Side-chain changes in a minibinder against acyl carrier protein

Target, acyl carrier protein from Cystobacterineae: MENATAAAKAIQVVNETLINEFELEPATVVPEARMREDLGLDSLDAVDLVVALEKALKVQIPETVAREMRTVGDVHQYIVKAAAERGQ

Starting 80-residue binder: SPEIKRIVANGFDPDLIHEELQRLADEVAANATEENKQRFIDFSAELARAAKEHGVSEELEEQIFKILFQFRGVMVKALQ

Co-folded model of the target and the binder:
């Protein structure tokens, strides 16, 4: 099974979505980057990100999870898990 | 849009925001045309942009987040 490849793809989709949706410099989109403090994204931007990711990856991101996504890495961790469960 | 101008004039009243989102969501549910879907998407995007441009308080931003998040399923469907 290609779980490592699927995880890498999901991470790529997250990063591309962040870069394209919010016109971010690719070099700033790193796992430790904080959404608000480092990338300038507020909670209303988070809704746009959630919608884009739910559409692109066919996952569901509950409000409680969305509120806990403070860094890019937080998004990666959830999406990799959710995409793996979706693929089952 | 006139609806966003009304919302801005009323200080981003959460009740007005919810009312308008619900009205647009009901239109999509009743008739899922591309026009109705696009109206929902455009309003949601313009609302978020206006809130950022006007520098709404953190408390008001939180209220707007909760309302928009309630309607994200409609946004996802509209983008399909």
């Amino acid at each position: 099974m290609e779980n490592a490849t699927a995880a890498a793809k999901a991470i790529q989709v997250v990063n591309e979505t962040l870069i394209n949706e919010f016109e971010l410099e690719p070099a700033t989109v790193v796992p430790e980057a904080r959404m608000r403090e480092d990338l300038g994204l507020d909670s209303l931007d988070a809704v746009d990100l959630v919608v884009a990711l739910e559409k692109a990856l066919k996952v569901q991101i509950p409000e409680t999870v969305a509120r806990e996504m403070r860094t890019v890495g937080d998004v990666h961790q959830y999406i990799v898990k959710a995409a793996a469960e979706r693929g089952q | 849009s006139p609806e966003i101008k009304r919302i801005v004039a009323n200080g981003f009243d959460p009740d007005l925001i919810h009312e308008e989102l619900q009205r647009l969501a009901d239109e999509v549910a009743a008739n899922a045309t591309e026009e109705n879907k696009q109206r929902f998407i455009d309003f949601s995007a313009e609302l978020a942009r206006a809130a950022k441009e006007h520098g709404v308080s953190e408390e008001l931003e939180e209220q707007i987040f909760k309302i928009l998040f309630q309607f994200r399923g409609v946004m996802v469907k509209a983008l399909q």

The site was largely helical, with the target's nonpolar L44, V47, V50 and V51 flanked by charged residues, including R36, D42, D45, D48, E54, K55 and R67. The binder met it through helix 4 and part of helix 3. All structures and binding outcomes were computed, not measured. Each variant was built on, and compared with, the best design so far, called the parent.

The first variant, K52R with E61D, was classified as affinity-reducing in the prediction. Binder position 52, in helix 3, traded its salt bridge with target D45 for contact with G40. In helix 4, the shorter D61 still bonded to target R36 and S43 but no longer reached L44. Neighbouring contacts also shifted, and the starting design remained the parent.

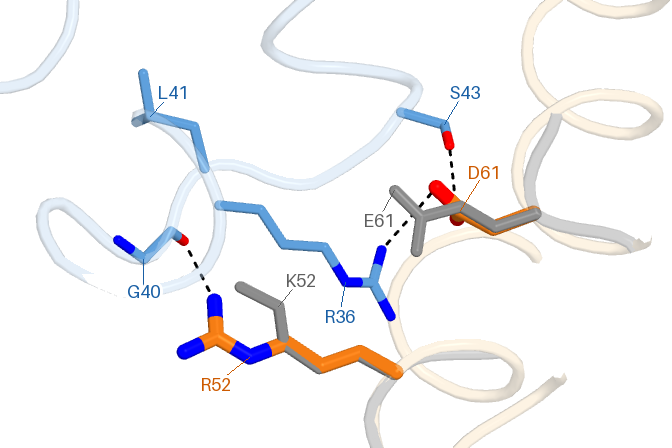
E61D and K52R near target R36, G40 and S43, with the old binder overlaid on the new pose; old side chains are gray, new ones orange and target residues blue. These views use one predicted model apiece and draw its polar contacts as dashes; the text follows the consensus of the predictions, so the two can differ.

With F69H and L79Y installed, both in helix 4, the binder was predicted to be far inferior. Its F69 had covered target V50, P62, E63 and A66. The smaller, polar histidine hydrogen-bonded to the backbone of target I61 but left V50 and A66, suggesting a loss of nonpolar burial. Binder Y79 added target V51 to the existing K55 contact.

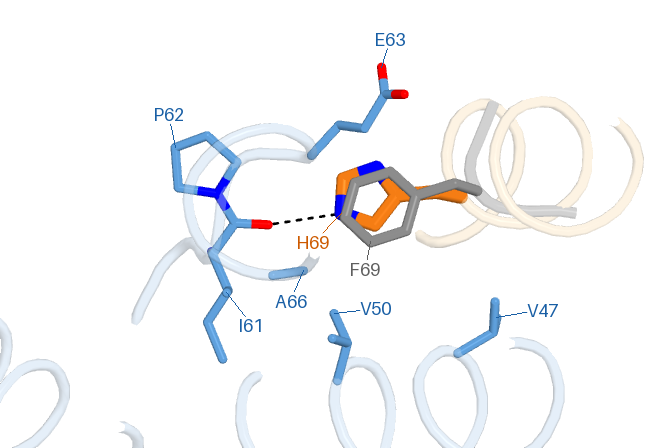
F69H among target V50, I61, P62, E63 and A66.

M75W with L79V, near the end of helix 4, was a predicted downgrade. Tryptophan extended the methionine's contact with target V51 to V47 and D48, while valine stayed against target K55 and gained a backbone hydrogen bond to it. These broader contacts did not explain the decline.

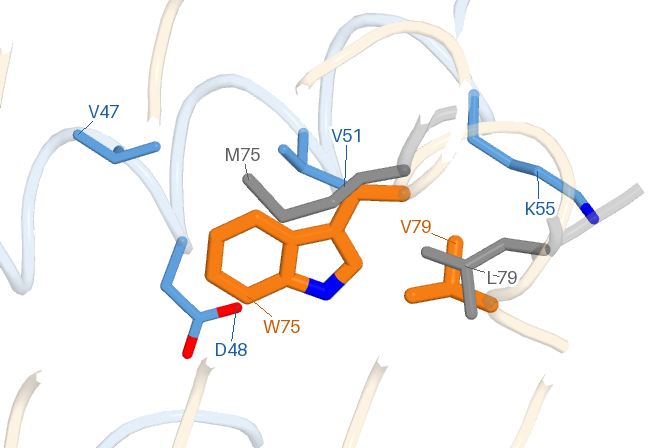
M75W and L79V beside target V47, D48, V51 and K55.

Computed affinity following F65T and L79Q was much lower. The binder's F65 ring, in helix 4, had spanned target S43, V47, E63 and R67, whereas threonine reached only S43. Glutamine replaced the leucine's packing against target K55 with a backbone hydrogen bond. Both changes gave up nonpolar contact, a plausible cause.

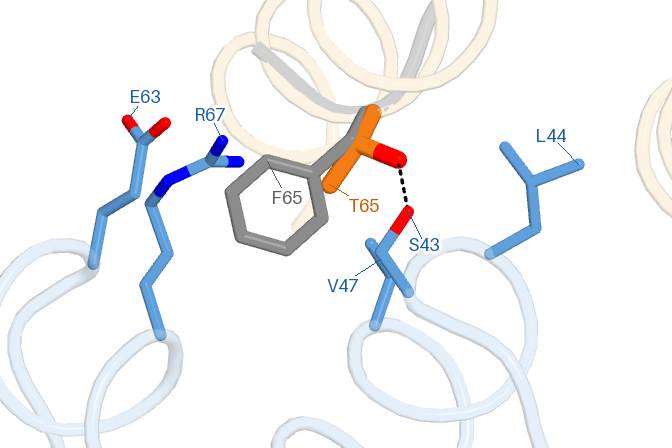
F65T facing target S43, V47, E63 and R67.

Once L68W and F69R were made, the modelled grip was far looser than the parent's. Binder L68 had rested on target V47, next to F69 in helix 4. Added bulk or a charge on a largely nonpolar patch may have been disruptive, but the variant could not be placed reliably, so its contacts were unknown.

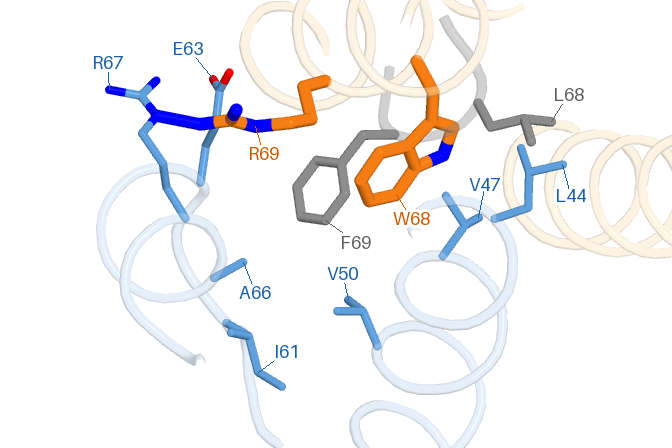
F69R and L68W near target L44, V47, V50 and A66.

A51W with V76F was classed as strongly affinity-reducing by prediction. In helix 3, tryptophan pressed against target L44, which alanine had only grazed, while binder E61 and I64 lost hold of that residue. In helix 4, F76 contacted target K55 instead of the valine's partner, V51. The large rings may have displaced existing packing.

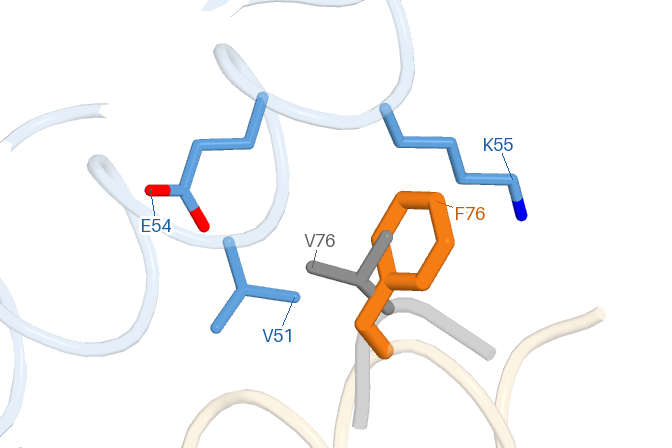
V76F beside target V51, E54 and K55.

With F65K and R72Y in place, the model gave a far inferior binder. The changes removed the F65 ring and the helix 4 arginine that had paired with target E54 and hydrogen-bonded to the I61 backbone. Either loss could have mattered, but the pose was too uncertain to interpret.

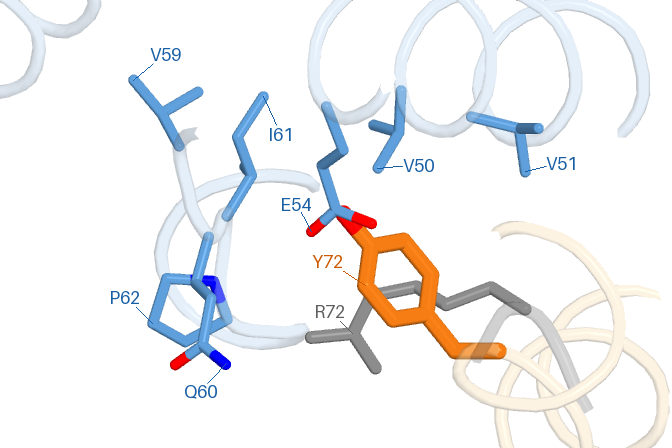
R72Y near target E54 and I61, with the variant overlaid on the earlier design's pose.

E62L with L68F was predicted to be neutral for binding. In helix 4, leucine replaced a salt bridge to target R67 with packing, and F68 reached target S43 and L44 as well as V47. Binder K52 lost its bridge to target D45. Gains and losses may have cancelled, and the parent was retained.

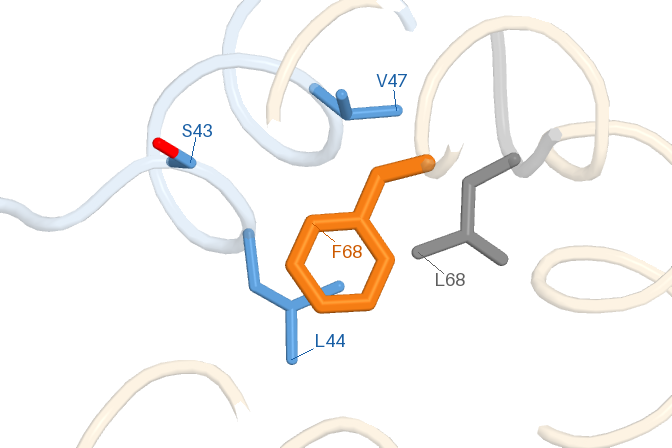
L68F against target S43, L44 and V47.

Predicted affinity following A48K and E62D was higher. The helix 3 alanine had scarcely reached target L44, whereas lysine lay along it and formed a salt bridge with target D48. Binder D62 preserved the bridge to target R67. The lysine's hydrocarbon stem and charged tip offered the likelier explanation, although it was not tested alone. This variant became the parent.

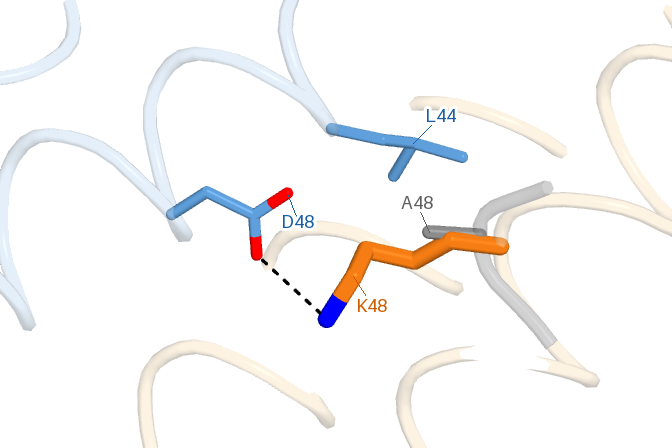
A48K beside target L44 and D48.

Once K52R and K66M were made, the binder was expected to grip about as tightly as the parent. Its R52 kept the salt bridges that K52 made in this parent, to target D42 and D45. In helix 4, M66 removed a positive charge near target R67 but also most of the contact with it, possibly an even trade. Neither change was kept.

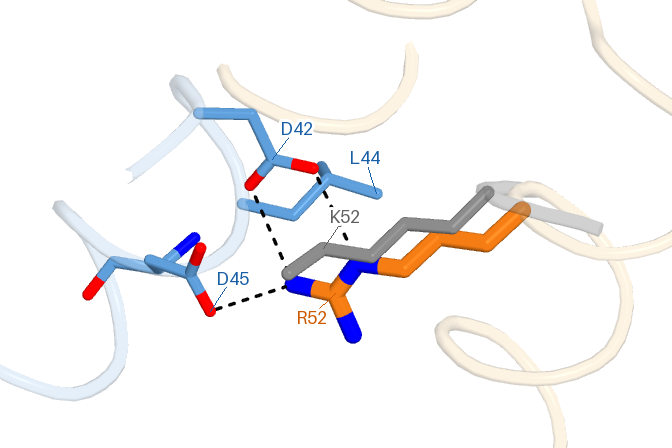
K52R near target D42, L44 and D45.

The K48A and L68Q variant fell in the strongly affinity-reducing class of predictions. Alanine still touched target L44 but lost the bridge to D48, consistent with a useful role for the lysine. Glutamine kept contact with target V47, though its polar amide may have suited that surface poorly.

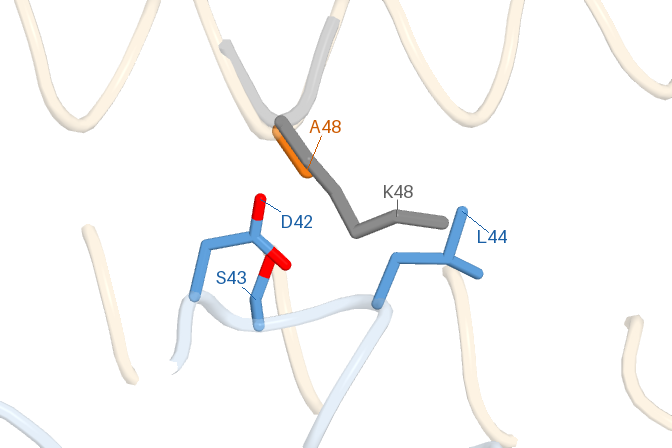
K48A near target D42, S43 and L44, with the old binder overlaid on the new pose.

Installing A51L and F65D gave a far inferior binder in the model. Leucine gained contact with target L44, but aspartate retained only target S43 of the ring's former partners. Binder K48 also left target L44, and binder E61 lost its bridge to target R36. Losing the ring probably contributed, as might an added acid near target E63.

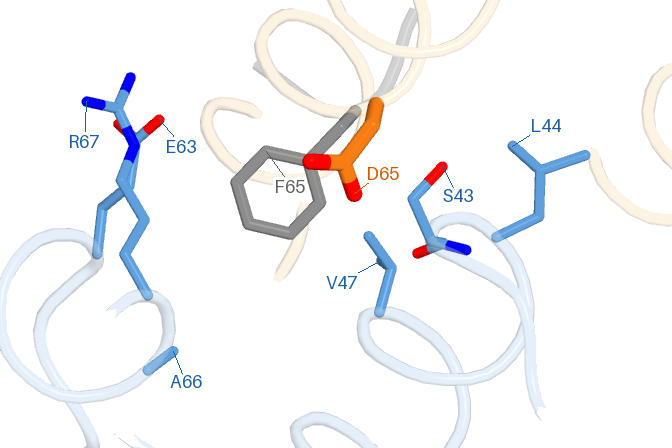
F65D facing target S43, V47, E63 and R67.

L68V with F69H amounted to a computed downgrade. Valine maintained the contact with target V47. Histidine hydrogen-bonded to the backbone of target I61 and E63 but again left V50 and A66, suggesting that polar bonds were a poor substitute for the phenyl ring's coverage.

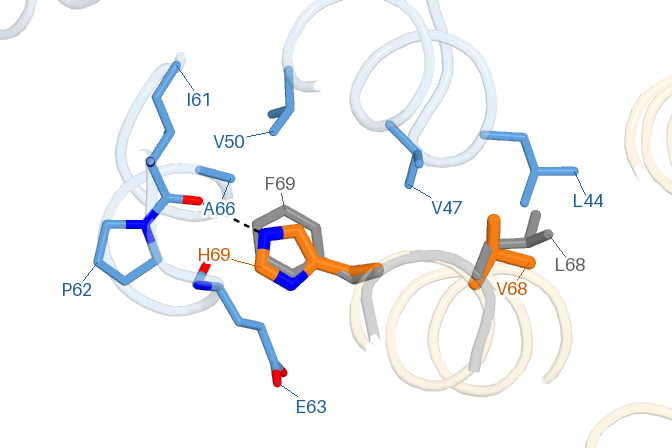
F69H and L68V near target V47, V50, I61, E63 and A66.

Modelled affinity following E61H and V76T was lower. Histidine sat against target D42 and L44, without the glutamate's salt bridge to R36 or hydrogen bonds to S43. Threonine only brushed target V51, whereas valine had contacted both V51 and K55. Either end of the interface could have accounted for the decline.

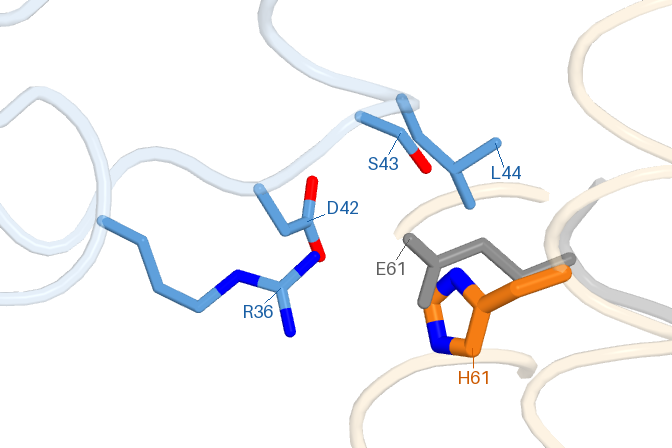
E61H among target R36, D42, S43 and L44.

Once P2S and L68T were made, the predicted grip was tighter than the parent's. Binder position 2, in helix 1, had no steady target contact before or after, and threonine largely withdrew from target V47. Binder K48 gained a salt bridge to target D45, perhaps through a small shift in seating, but the changed residues' own contacts did not explain the gain. This variant became the parent.

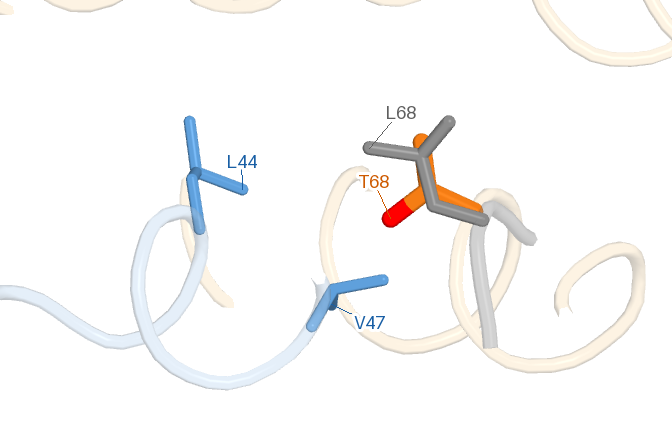
L68T near target L44 and V47.

F65Y with K66E was assigned a prediction of reduced affinity. Tyrosine kept all of the phenylalanine's partners. Glutamate turned the like-charge contact with target R67 into a salt bridge but approached the acidic target E63. That repulsion, or the cost of accommodating a hydroxyl, may have outweighed the bridge.

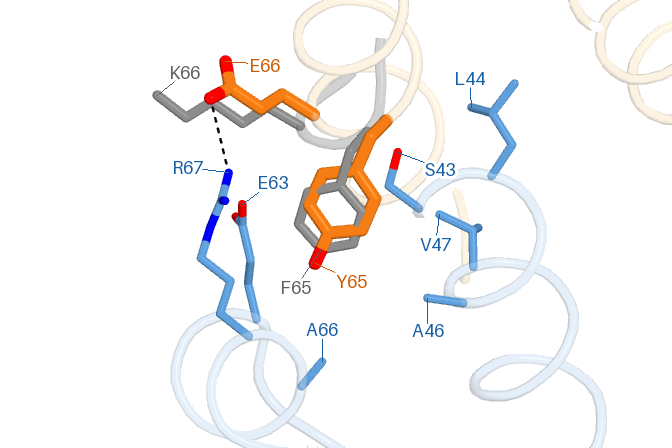
F65Y and K66E near target S43, V47, E63 and R67.

With K48R and K66N installed, the binder was expected to be far inferior. Arginine retained target L44 and D48 but lost D45, and binder K52 lost its bridge to target D42. Asparagine hydrogen-bonded to target R67 instead of lying against it. The thinner charge network suggested that arginine was not interchangeable with lysine at position 48, though N66 may have contributed.

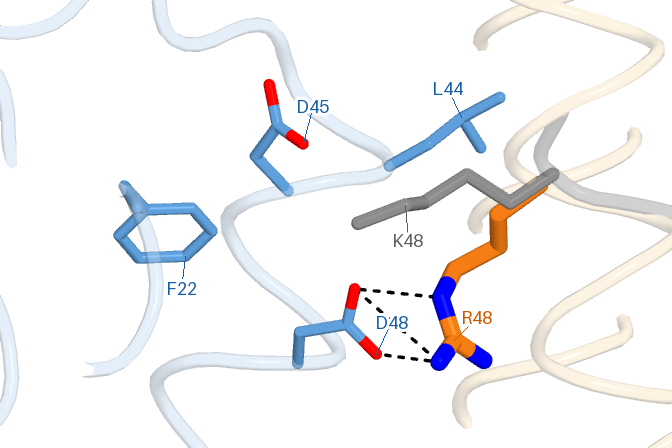
K48R near target L44, D45 and D48.

M75W with L79Y was a large predicted downgrade. Tryptophan reached target V47 as well as V51, and tyrosine contacted target V51 and K55. Meanwhile binder V76 lost target K55, and binder E61 lost target L44. Two large rings converging on V51 may have disturbed the seating of helix 4.

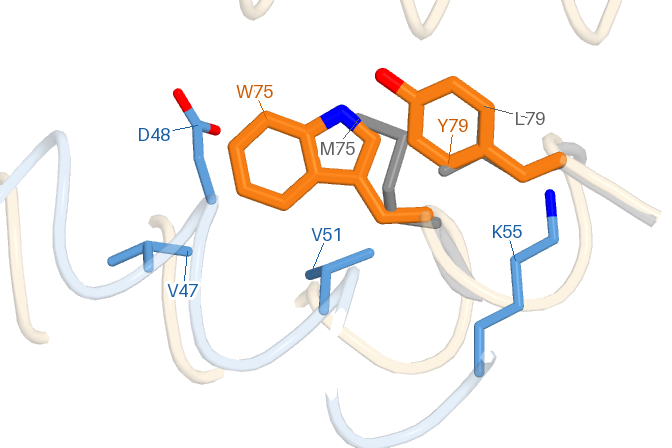
L79Y and M75W around target V47, V51 and K55.

Expected affinity following K48P and L79E was much lower. Proline gave up the bridges to target D45 and D48, hardly touched L44 and may have distorted helix 3. Glutamate lost the leucine's packing against target K55 and made only a backbone hydrogen bond, with no salt bridge despite the opposite charges.

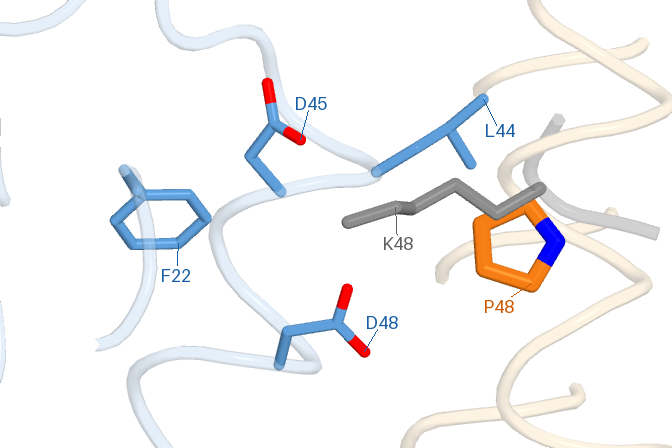
K48P near target L44, D45 and D48.

The best design carried P2S, A48K, E62D and L68T. It had a confidently modelled interface and was predicted to bind far better than the starting design.

Final binder: SSEIKRIVANGFDPDLIHEELQRLADEVAANATEENKQRFIDFSAELKRAAKEHGVSEELEDQIFKITFQFRGVMVKALQ

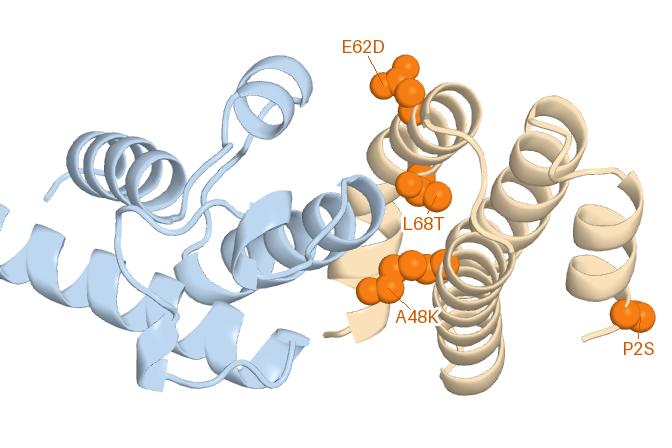
The final complex, with the target pale blue, the binder pale orange and side chains that differ from the start as orange spheres.

Because changes came in pairs, preferences at single positions remained inferences. The predictions favored a nonpolar core on binder helix 4, with F65 over target V47 and F69 over target V50, P62 and A66. Aliphatic I64 covered target L44, and M75, V76 and L79 covered target V51 and K55. Every variant that replaced either phenylalanine, or altered position 75, 76 or 79, was predicted to bind less well. Position 68 was more permissive, holding threonine in an improved variant and phenylalanine in a neutral one.

Around this core, the predictions favored complementary charges: lysine at binder position 48 for target D45 and D48, a basic residue at 52 for target D42 and D45, glutamate at 61 for target R36 and S43, and arginine at 72 for target E54. Binder D62 paired with target R67, although that bridge appeared dispensable. The results argued against polar or charged replacements for the two phenylalanines, large rings near target V51, added bulk at binder position 51 and proline at position 48.